The target is a (2Fe-2S) ferredoxin domain-containing protein from Bdellovibrionales, with this sequence: MKKEENPWSKGIVLVCTKCHKSISSKSLHEEGNAGENLKTFLKKSFKESGDLSKIRIVTSSCLDVCIDELQALSYASVDGKTETFTVHPEADREELMQMLRQKIKG

The starting design is a 64-residue minibinder: NEEEEEELRDARRFHRDFKGFIKHFRENAGSDPKLRRQLRKVVEAGRDEYAELRKKFPEELPPM

Co-folded model of the target and the binder:
Amino acid sequence: MKKEENPWSKGIVLVCTKCHKSISSKSLHEEGNAGENLKTFLKKSFKESGDLSKIRIVTSSCLDVCIDELQALSYASVDGKTETFTVHPEADREELMQMLRQKIKG
Amino acid sequence: NEEEEEELRDARRFHRDFKGFIKHFRENAGSDPKLRRQLRKVVEAGRDEYAELRKKFPEELPPM
């Protein structure tokens, strides 16, 4: 019987890969899909802080939030609650990291 | 090498614990239709993530 310490003991972040089509290339510095690049950044950041046992970052299909120039993400907590939000996929990375770190502290 | 061993260890934990995470999510979400839709997206995303991990380690990781 396994009851403790799953790889996402707090939750999972879904990063939409379809939002890239609505984000102008002028606002992006990295090549490739903005959602995939954001996933890589978040996963690397949480790996460096040792938090990959608390939160998992994965890519996802459409999250039903379509805001031009913004990247949609959803956080699904282990307690069954979800939160959907939009950020700029390159400019808002530090603010996003701080918000996610707060969600996994509890 | 050390990086591949760490990735494989992480992938095995993902495979082992994915169903447990989904079970807890479903139990806590109840019957709310918006949360059920999000659950389906979580399930899809997790299956896709494991499929990508399996491409890297096809003989070391069992099918979902």

The site is a patch of target strands that includes Ile12, Leu14, Val58 and Ala76. Loops carrying Trp8, Asp64 and Val78 border it, and Lys39, Lys43, Lys47 and Arg56 form a positively charged flank. The binder lays two helices across this surface, the first presenting a row of phenylalanines and the second reaching toward target Leu14.

All structures and binding effects described here come from computational prediction, and none has been measured. Each variant is compared with the parent sequence, meaning the best design up to that point. Mutations always refer to the binder.

## Positions 15 and 41

The first variant changes histidine 15 to arginine and lysine 41 to arginine, and predicted affinity increases. Position 15, in the first helix, makes no consistent target contact in either form. In the second helix, Lys41 hydrogen-bonds to the backbone of target Cys62, whereas Arg41 lies against target Leu63 and forms a salt bridge with Asp64. Binder Gln38 also gains hydrogen bonds to target Ser74 and Thr82.

Arginine's reach and broad charged tip plausibly suit this acidic loop, although the mutations are not tested separately. Both enter the parent sequence.

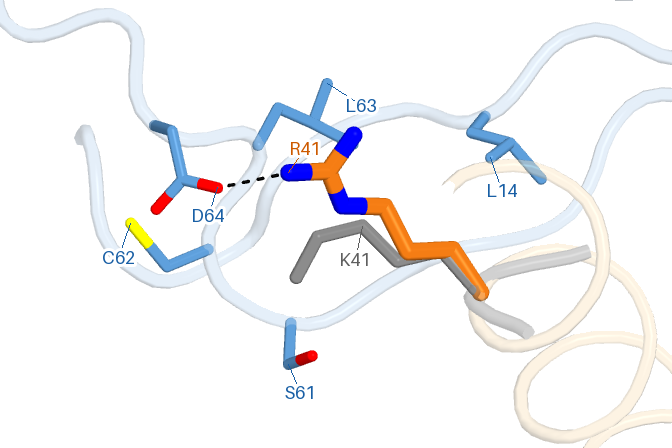
Lysine 41 to arginine near target Cys62, Leu63 and Asp64, with the old side chain in gray, the new one in orange and target residues in blue. Only one of the repeated predictions is pictured each time, with dashes for its possible hydrogen bonds; the text goes by what most predictions agree on, which may be fewer bonds.

## Position 21

Mutating phenylalanine 21 to alanine decreases predicted affinity sharply. In the parent sequence, this first-helix ring sits among target Trp8, Gly11, Ile12, Ala76, Ser77 and Val78. The variant has no reliably modelled binding arrangement, probably because a methyl group leaves most of that largely nonpolar surface uncovered. Phe21 stays.

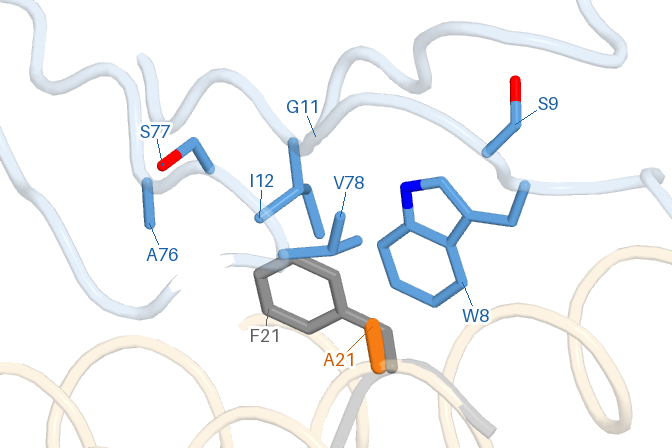
Phenylalanine 21 to alanine, with target Trp8, Gly11, Ile12 and Val78.

## Position 17

With aspartate 17 changed to isoleucine, predicted affinity decreases greatly. Asp17, in the first helix, rests against target Pro7, and the isoleucine variant cannot be placed on the target with confidence. A branched, nonpolar side chain may be poorly suited to this polar edge of the site, though the loss of the Pro7 contact alone hardly explains so large an effect. The mutation is dropped.

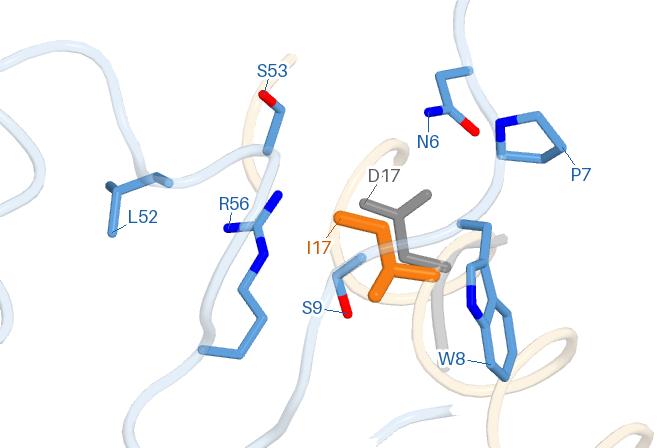
Aspartate 17 to isoleucine, laid onto the parent's pose near target Pro7, Trp8 and Arg56.

## Positions 21 and 22

Phenylalanine 21 to tyrosine, together with isoleucine 22 to phenylalanine, gives a large decrease in predicted affinity. No dependable complex emerges. Tyrosine's hydroxyl may be hard to accommodate where Phe21 meets target Gly11 and Ile12. Alternatively, since Ile22 has no regular target contact, a larger ring there could disturb the binder's own packing. The cause is unresolved, and neither mutation is kept.

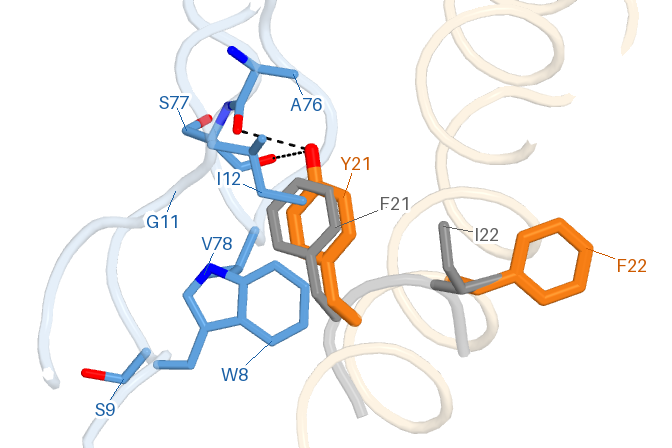
Phenylalanine 21 to tyrosine and isoleucine 22 to phenylalanine, near target Gly11, Ile12 and Val78.

## Position 17 again

Predicted affinity increases when aspartate 17 is mutated to glutamine. In place of aspartate's contact with target Pro7, Gln17 lies against target Trp8 and Ser53 and hydrogen-bonds to Arg56 and to the backbone of Leu52 and Ser53. Binder Phe21 loses touch with Trp8.

Glutamine is longer than aspartate, and its neutral amide both donates and accepts hydrogen bonds, which likely lets it engage this loop as neither aspartate nor isoleucine can. Gln17 joins the parent sequence.

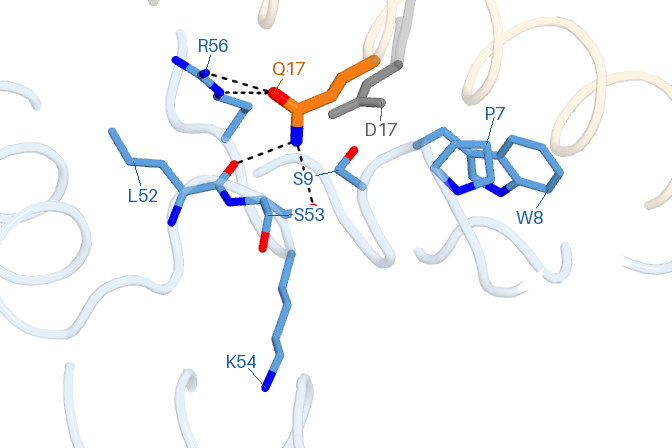
Aspartate 17 to glutamine, with target Trp8, Leu52, Ser53 and Arg56.

## Positions 17 and 24

This variant combines glutamine 17 to glutamate with histidine 24 to glutamate, and predicted affinity decreases steeply. Glu17 forms a salt bridge with target Arg56 and contacts Pro7 and Trp8, but the backbone hydrogen bonds to Leu52 and Ser53 disappear. Further along the first helix, Glu24 keeps histidine's contact with target Val78 and loses the one with Trp8. Binder Asp10 also loses its salt bridge to target Lys43.

A carboxylate cannot donate hydrogen bonds as an amide does, which may matter here, but this pair alone cannot assign the loss. The parent sequence stands.

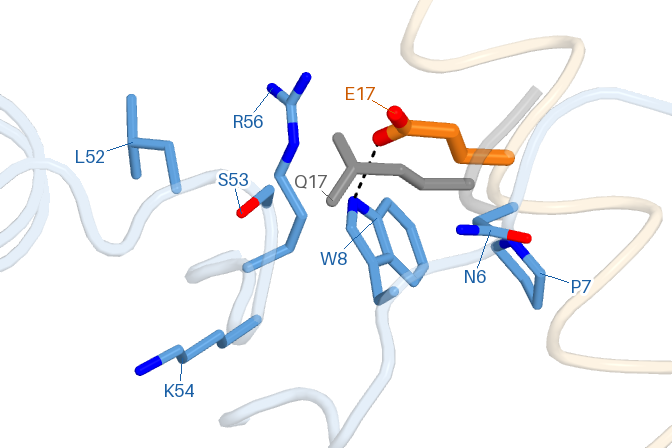
Glutamine 17 to glutamate, with target Pro7, Trp8, Leu52, Ser53 and Arg56.

## Positions 21 and 45

A large decrease in predicted affinity follows from phenylalanine 21 to isoleucine combined with alanine 45 to tyrosine. The variant yields no trustworthy pose. Isoleucine may not reproduce the flat ring's fit against target Gly11 and Ile12, and tyrosine may crowd the spot where Ala45, in the second helix, meets target Val58 and Ser60. Either could be responsible, and both are discarded.

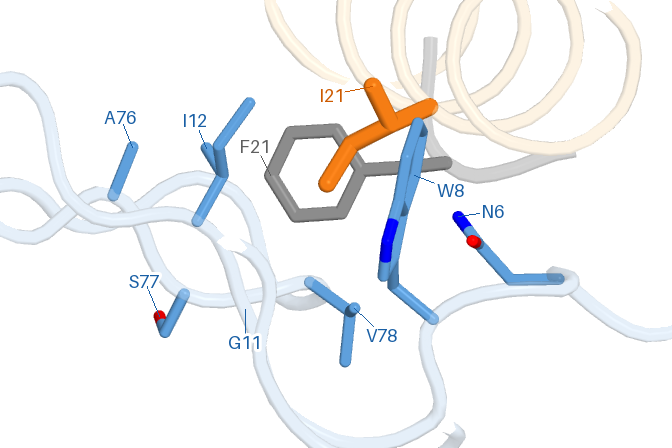
Phenylalanine 21 to isoleucine, with target Gly11, Ile12, Ala76 and Val78.

## Positions 32 and 35

Aspartate 32 to lysine and leucine 35 to arginine together increase predicted affinity substantially. Position 32, in the binder's loop, has no stable target contact before or after. In the second helix, Leu35 rests on target Gly80 and Thr82, while Arg35 hydrogen-bonds to the Gly80 backbone. Binder Phe25 gains contact with Thr82, and Ala45 shifts from target Val58 and Ser60 to Leu14.

Arginine is a good donor for an exposed backbone carbonyl, and the added positive charge might complement nearby target Asp79. These are inferences, and neither mutation can be credited alone. Both are carried forward.

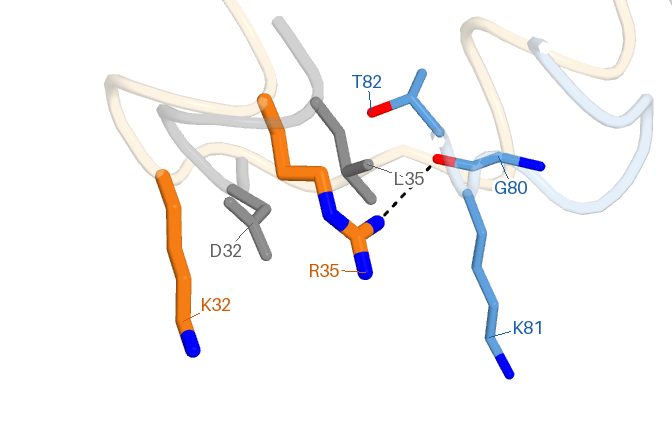
Leucine 35 to arginine and aspartate 32 to lysine, with target Gly80, Lys81 and Thr82.

## Positions 20 and 24

Changing glycine 20 to arginine and histidine 24 to glutamate decreases predicted affinity. Gly20, in the first helix, only grazes target Trp8. Arg20 packs against that ring, while Glu24 gives up histidine's contact with it and retains Val78. The new contact brings no net benefit, perhaps because a long side chain at position 20 competes for space around Trp8. The pair is set aside.

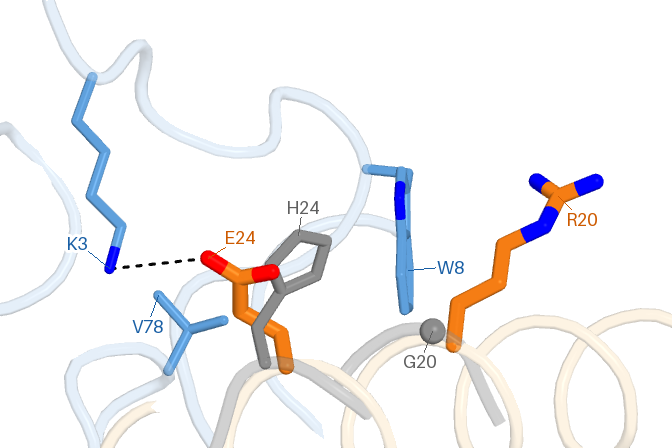
Histidine 24 to glutamate and glycine 20 to arginine, with target Lys3, Trp8 and Val78.

## Position 25

For phenylalanine 25 to methionine, predicted affinity decreases. This first-helix ring covers target Ala76, Ser77, Gly80 and Thr82, whereas methionine touches only Gly80. The hydrogen bond from binder Arg35 to the Gly80 backbone is lost as well. A broad, rigid ring appears to cover this surface better than a flexible chain, and may help position Arg35. Phe25 is retained.

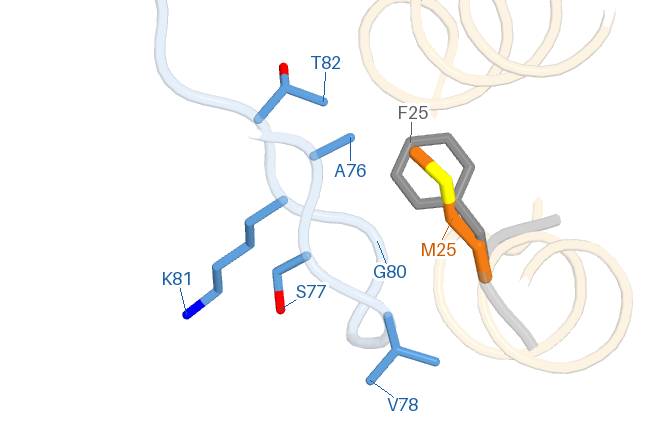
Phenylalanine 25 to methionine, with target Ala76, Ser77, Gly80 and Thr82.

## Position 24

On its own, histidine 24 to glutamate leaves predicted affinity essentially unchanged. Glu24 contacts target Trp8 and Val78 just as histidine does, so the ring seems dispensable here.

This result points to Arg20, alone or in combination, as the source of the decrease in the variant that paired it with Glu24. It similarly implicates Glu17 in the earlier pair, though that comparison used an older parent sequence. With no gain from the change, His24 remains.

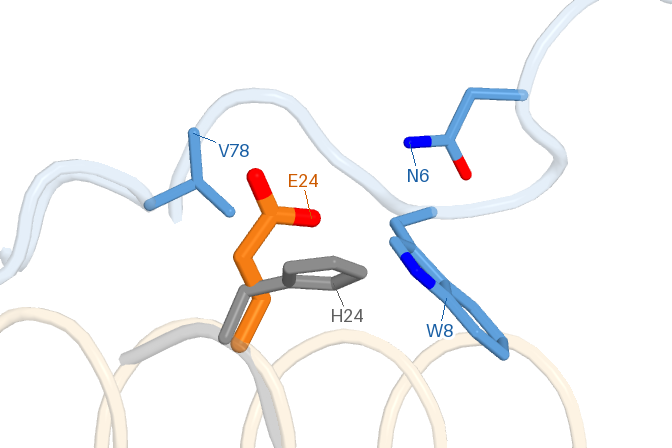
Histidine 24 to glutamate, with target Asn6, Trp8 and Val78.

## Position 45

Predicted affinity decreases markedly with alanine 45 to phenylalanine. Ala45 sits against target Leu14, and the variant has no convincing bound arrangement. The second helix probably runs too close to the target strands to admit a ring, which would also fit the outcome of the variant containing Tyr45. The parent sequence keeps alanine.

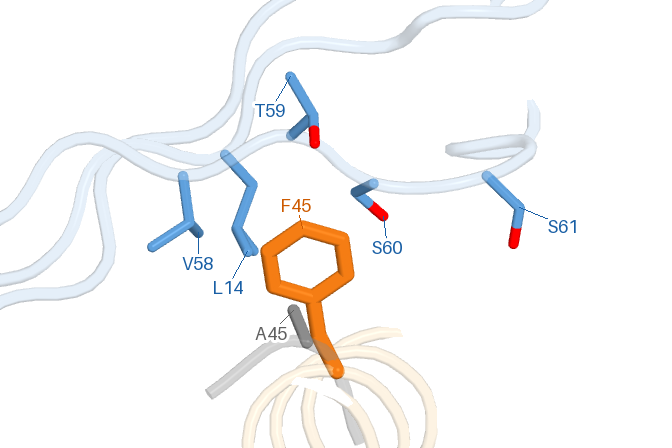
Alanine 45 to phenylalanine, with target Leu14, Val58 and Ser60.

## Positions 20 and 25

When glycine 20 to arginine is paired with phenylalanine 25 to methionine, the decrease in predicted affinity is large. Met25 again touches only target Gly80. Arg20 now lies on target Pro7 and hydrogen-bonds to the Glu5 backbone, while binder Gln17 trades its backbone bonds with target Leu52 and Ser53 for a bond to Trp8.

The decrease exceeds that of Met25 alone, suggesting that Arg20 adds a cost by rearranging contacts around Gln17. Neither mutation is adopted.

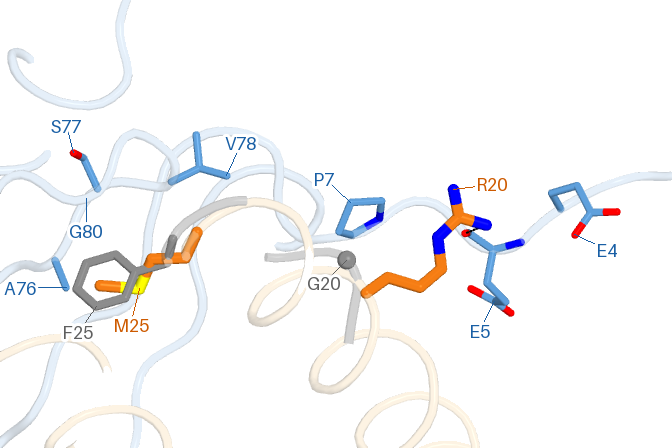
Phenylalanine 25 to methionine and glycine 20 to arginine, with target Glu5, Pro7, Ala76 and Gly80.

## Position 49

Replacing a second-helix residue, glutamate 49 to valine, strongly decreases predicted affinity. Glu49 forms a salt bridge with target Lys39 and lies against Val58. With valine, the binder's placement becomes uncertain. Valine cannot pair with the lysine and is less suited to a helix, and either drawback could contribute. Glu49 stays.

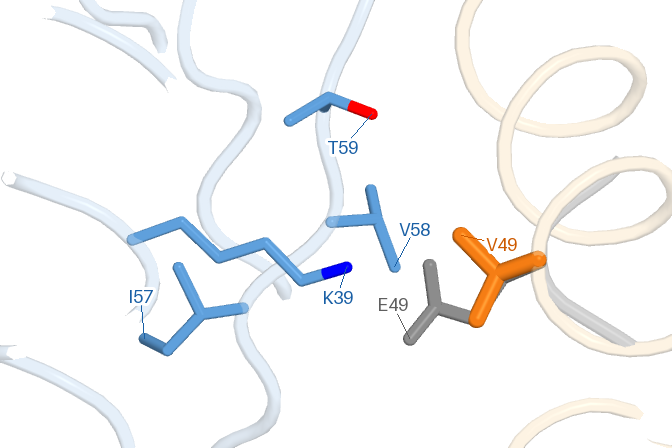
Glutamate 49 to valine, laid onto the parent's pose near target Lys39 and Val58.

## Positions 18 and 20

Phenylalanine 18 to methionine with glycine 20 to arginine decreases predicted affinity by a wide margin. Met18, in the first helix, preserves phenylalanine's contact with target Ile12 and adds Trp8. Arg20 again reaches target Pro7 and the Glu5 backbone, while binder Val42 loses contact with target Leu14.

Arg20 once more accompanies a decrease, but Met18 is never tested alone and its share is unknown. The parent sequence is unchanged.

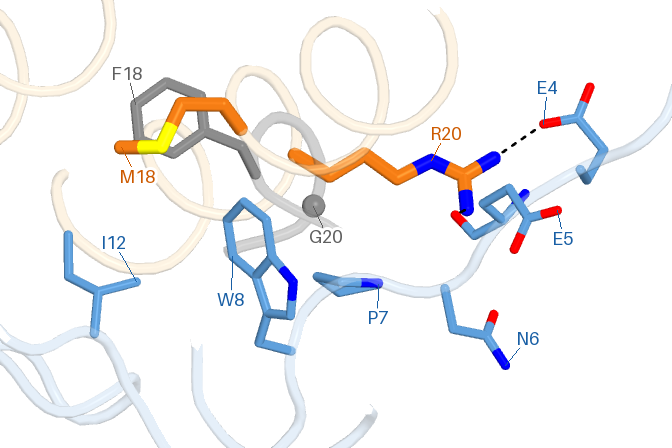
Glycine 20 to arginine and phenylalanine 18 to methionine, with target Glu5, Pro7, Trp8 and Ile12.

## Position 28

Asparagine 28 to isoleucine produces a steep decrease in predicted affinity. Near the end of the first helix, Asn28 hydrogen-bonds to the backbone of target Val78 and rests against Asp79. Isoleucine keeps only the Asp79 contact, and binder Phe25 loses target Ala76 and Ser77. The amide likely fastens this end of the helix and helps seat the neighboring ring, so Asn28 is preserved.

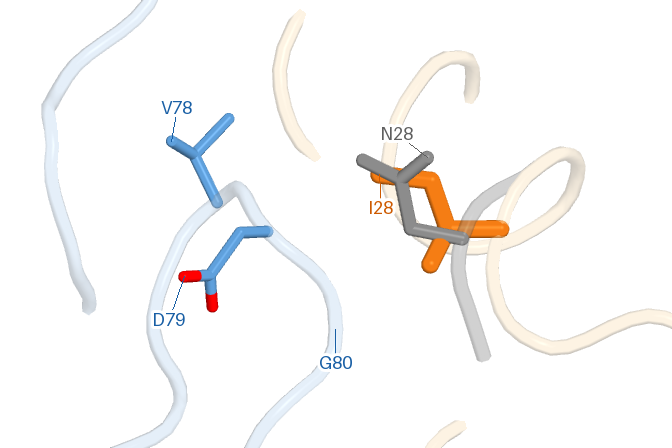
Asparagine 28 to isoleucine, with target Val78, Asp79 and Gly80.

## Positions 10 and 38

With aspartate 10 to glutamate and glutamine 38 to serine, predicted affinity decreases heavily. Asp10, in the first helix, forms salt bridges with target Lys43 and Arg56, but Glu10 merely brushes Lys47. Binder Glu6 also loses its salt bridge to Lys47. In the second helix, Ser38 keeps glutamine's contact with target Thr82 and adds a hydrogen bond to it, while binder Arg35 leaves the Gly80 backbone and approaches the like-charged target Lys81.

Keeping the charge at position 10 does not keep its pairings in this variant, though either mutation could drive the loss. Both are dropped.

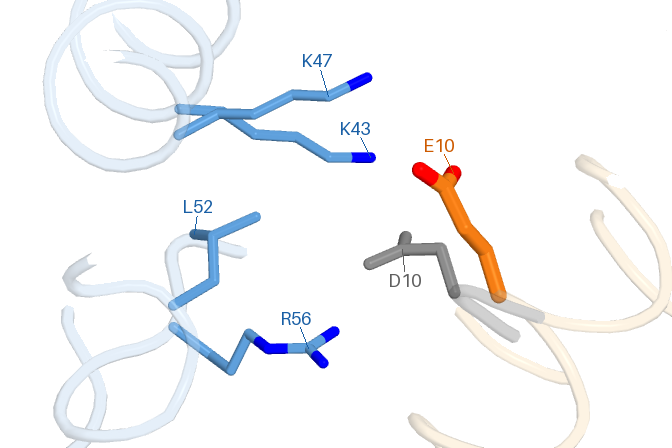
Aspartate 10 to glutamate, with target Lys43, Lys47 and Arg56.

## Positions 24 and 43

Predicted affinity decreases for histidine 24 to arginine combined with valine 43 to isoleucine. Arg24 keeps target Val78 but exchanges Trp8 for Pro7, and position 43, in the second helix, makes no lasting target contact in either form. Binder Gln17 again moves from the backbone of target Leu52 and Ser53 toward Pro7 and Trp8. That shift may explain the decrease, although an effect of Ile43 within the binder cannot be excluded. Neither is retained.

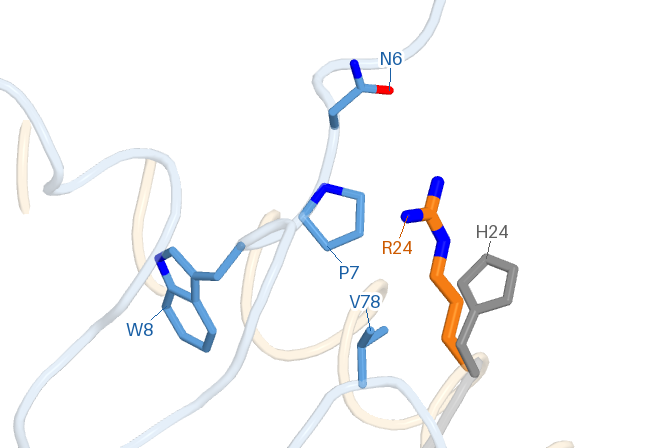
Histidine 24 to arginine, with target Pro7, Trp8 and Val78.

## Positions 13 and 14

Mutating arginine 13 to tyrosine and phenylalanine 14 to tyrosine greatly decreases predicted affinity. In the parent's first helix, Arg13 touches target Ser53 and sits near the like-charged Arg56, while Phe14 lies on Arg56 and Val58. The variant has no credible modelled pose, so any relief of charge repulsion does not pay off. Ring bulk at position 13 or a buried hydroxyl at position 14 could be responsible. The parent sequence stands.

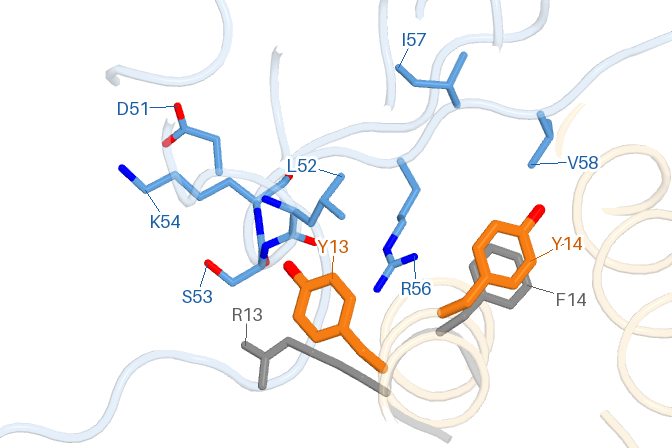
Arginine 13 to tyrosine and phenylalanine 14 to tyrosine, laid onto the parent's pose near target Ser53, Arg56 and Val58.

## The resulting design

The best design carries histidine 15 to arginine, aspartate 17 to glutamine, aspartate 32 to lysine, leucine 35 to arginine and lysine 41 to arginine. Its predicted affinity is far higher than that of the starting design, and its interface is modelled with confidence.

Its sequence is: NEEEEEELRDARRFRRQFKGFIKHFRENAGSKPKRRRQLRRVVEAGRDEYAELRKKFPEELPPM

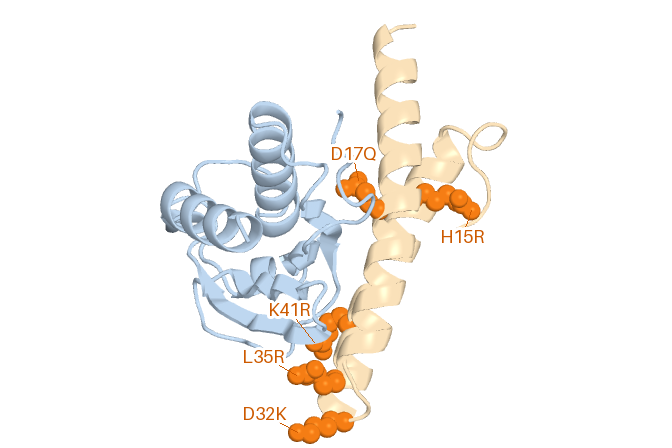
The whole final complex, with the target in pale blue, the binder in pale orange and side chains that differ from the start as orange spheres.

## What the predictions favor

At the center of this site, the predictions favor phenylalanine at binder position 21, over target Gly11, Ile12 and Val78, and at position 25, over Ala76 to Thr82. Binder Phe14, Phe18 and Val42 extend the nonpolar surface, though their individual contributions are untested. Position 45 appears to need a small side chain against target Leu14.

Around the rim, they favor side chains that hydrogen-bond to the target backbone: Gln17 at Leu52 and Ser53, Asn28 at Val78, and Arg35 at Gly80. Binder Glu6, Asp10 and Glu49 match the target's basic flank, and Arg41 matches target Asp64. The evidence for Arg35, Arg41 and Asp10 comes only from paired mutations. Position 24 tolerates either histidine or glutamate.

The predictions argue against shrinking the central rings, placing an aromatic residue at position 45, or putting branched nonpolar residues at positions 17, 28 or 49. Arginine at position 20 and glutamate at position 17 also appear only in variants with lower predicted affinity. A new contact or salt bridge is a poor guide by itself, since several variants gain one while losing the backbone hydrogen bonds that seem to hold the binder in place.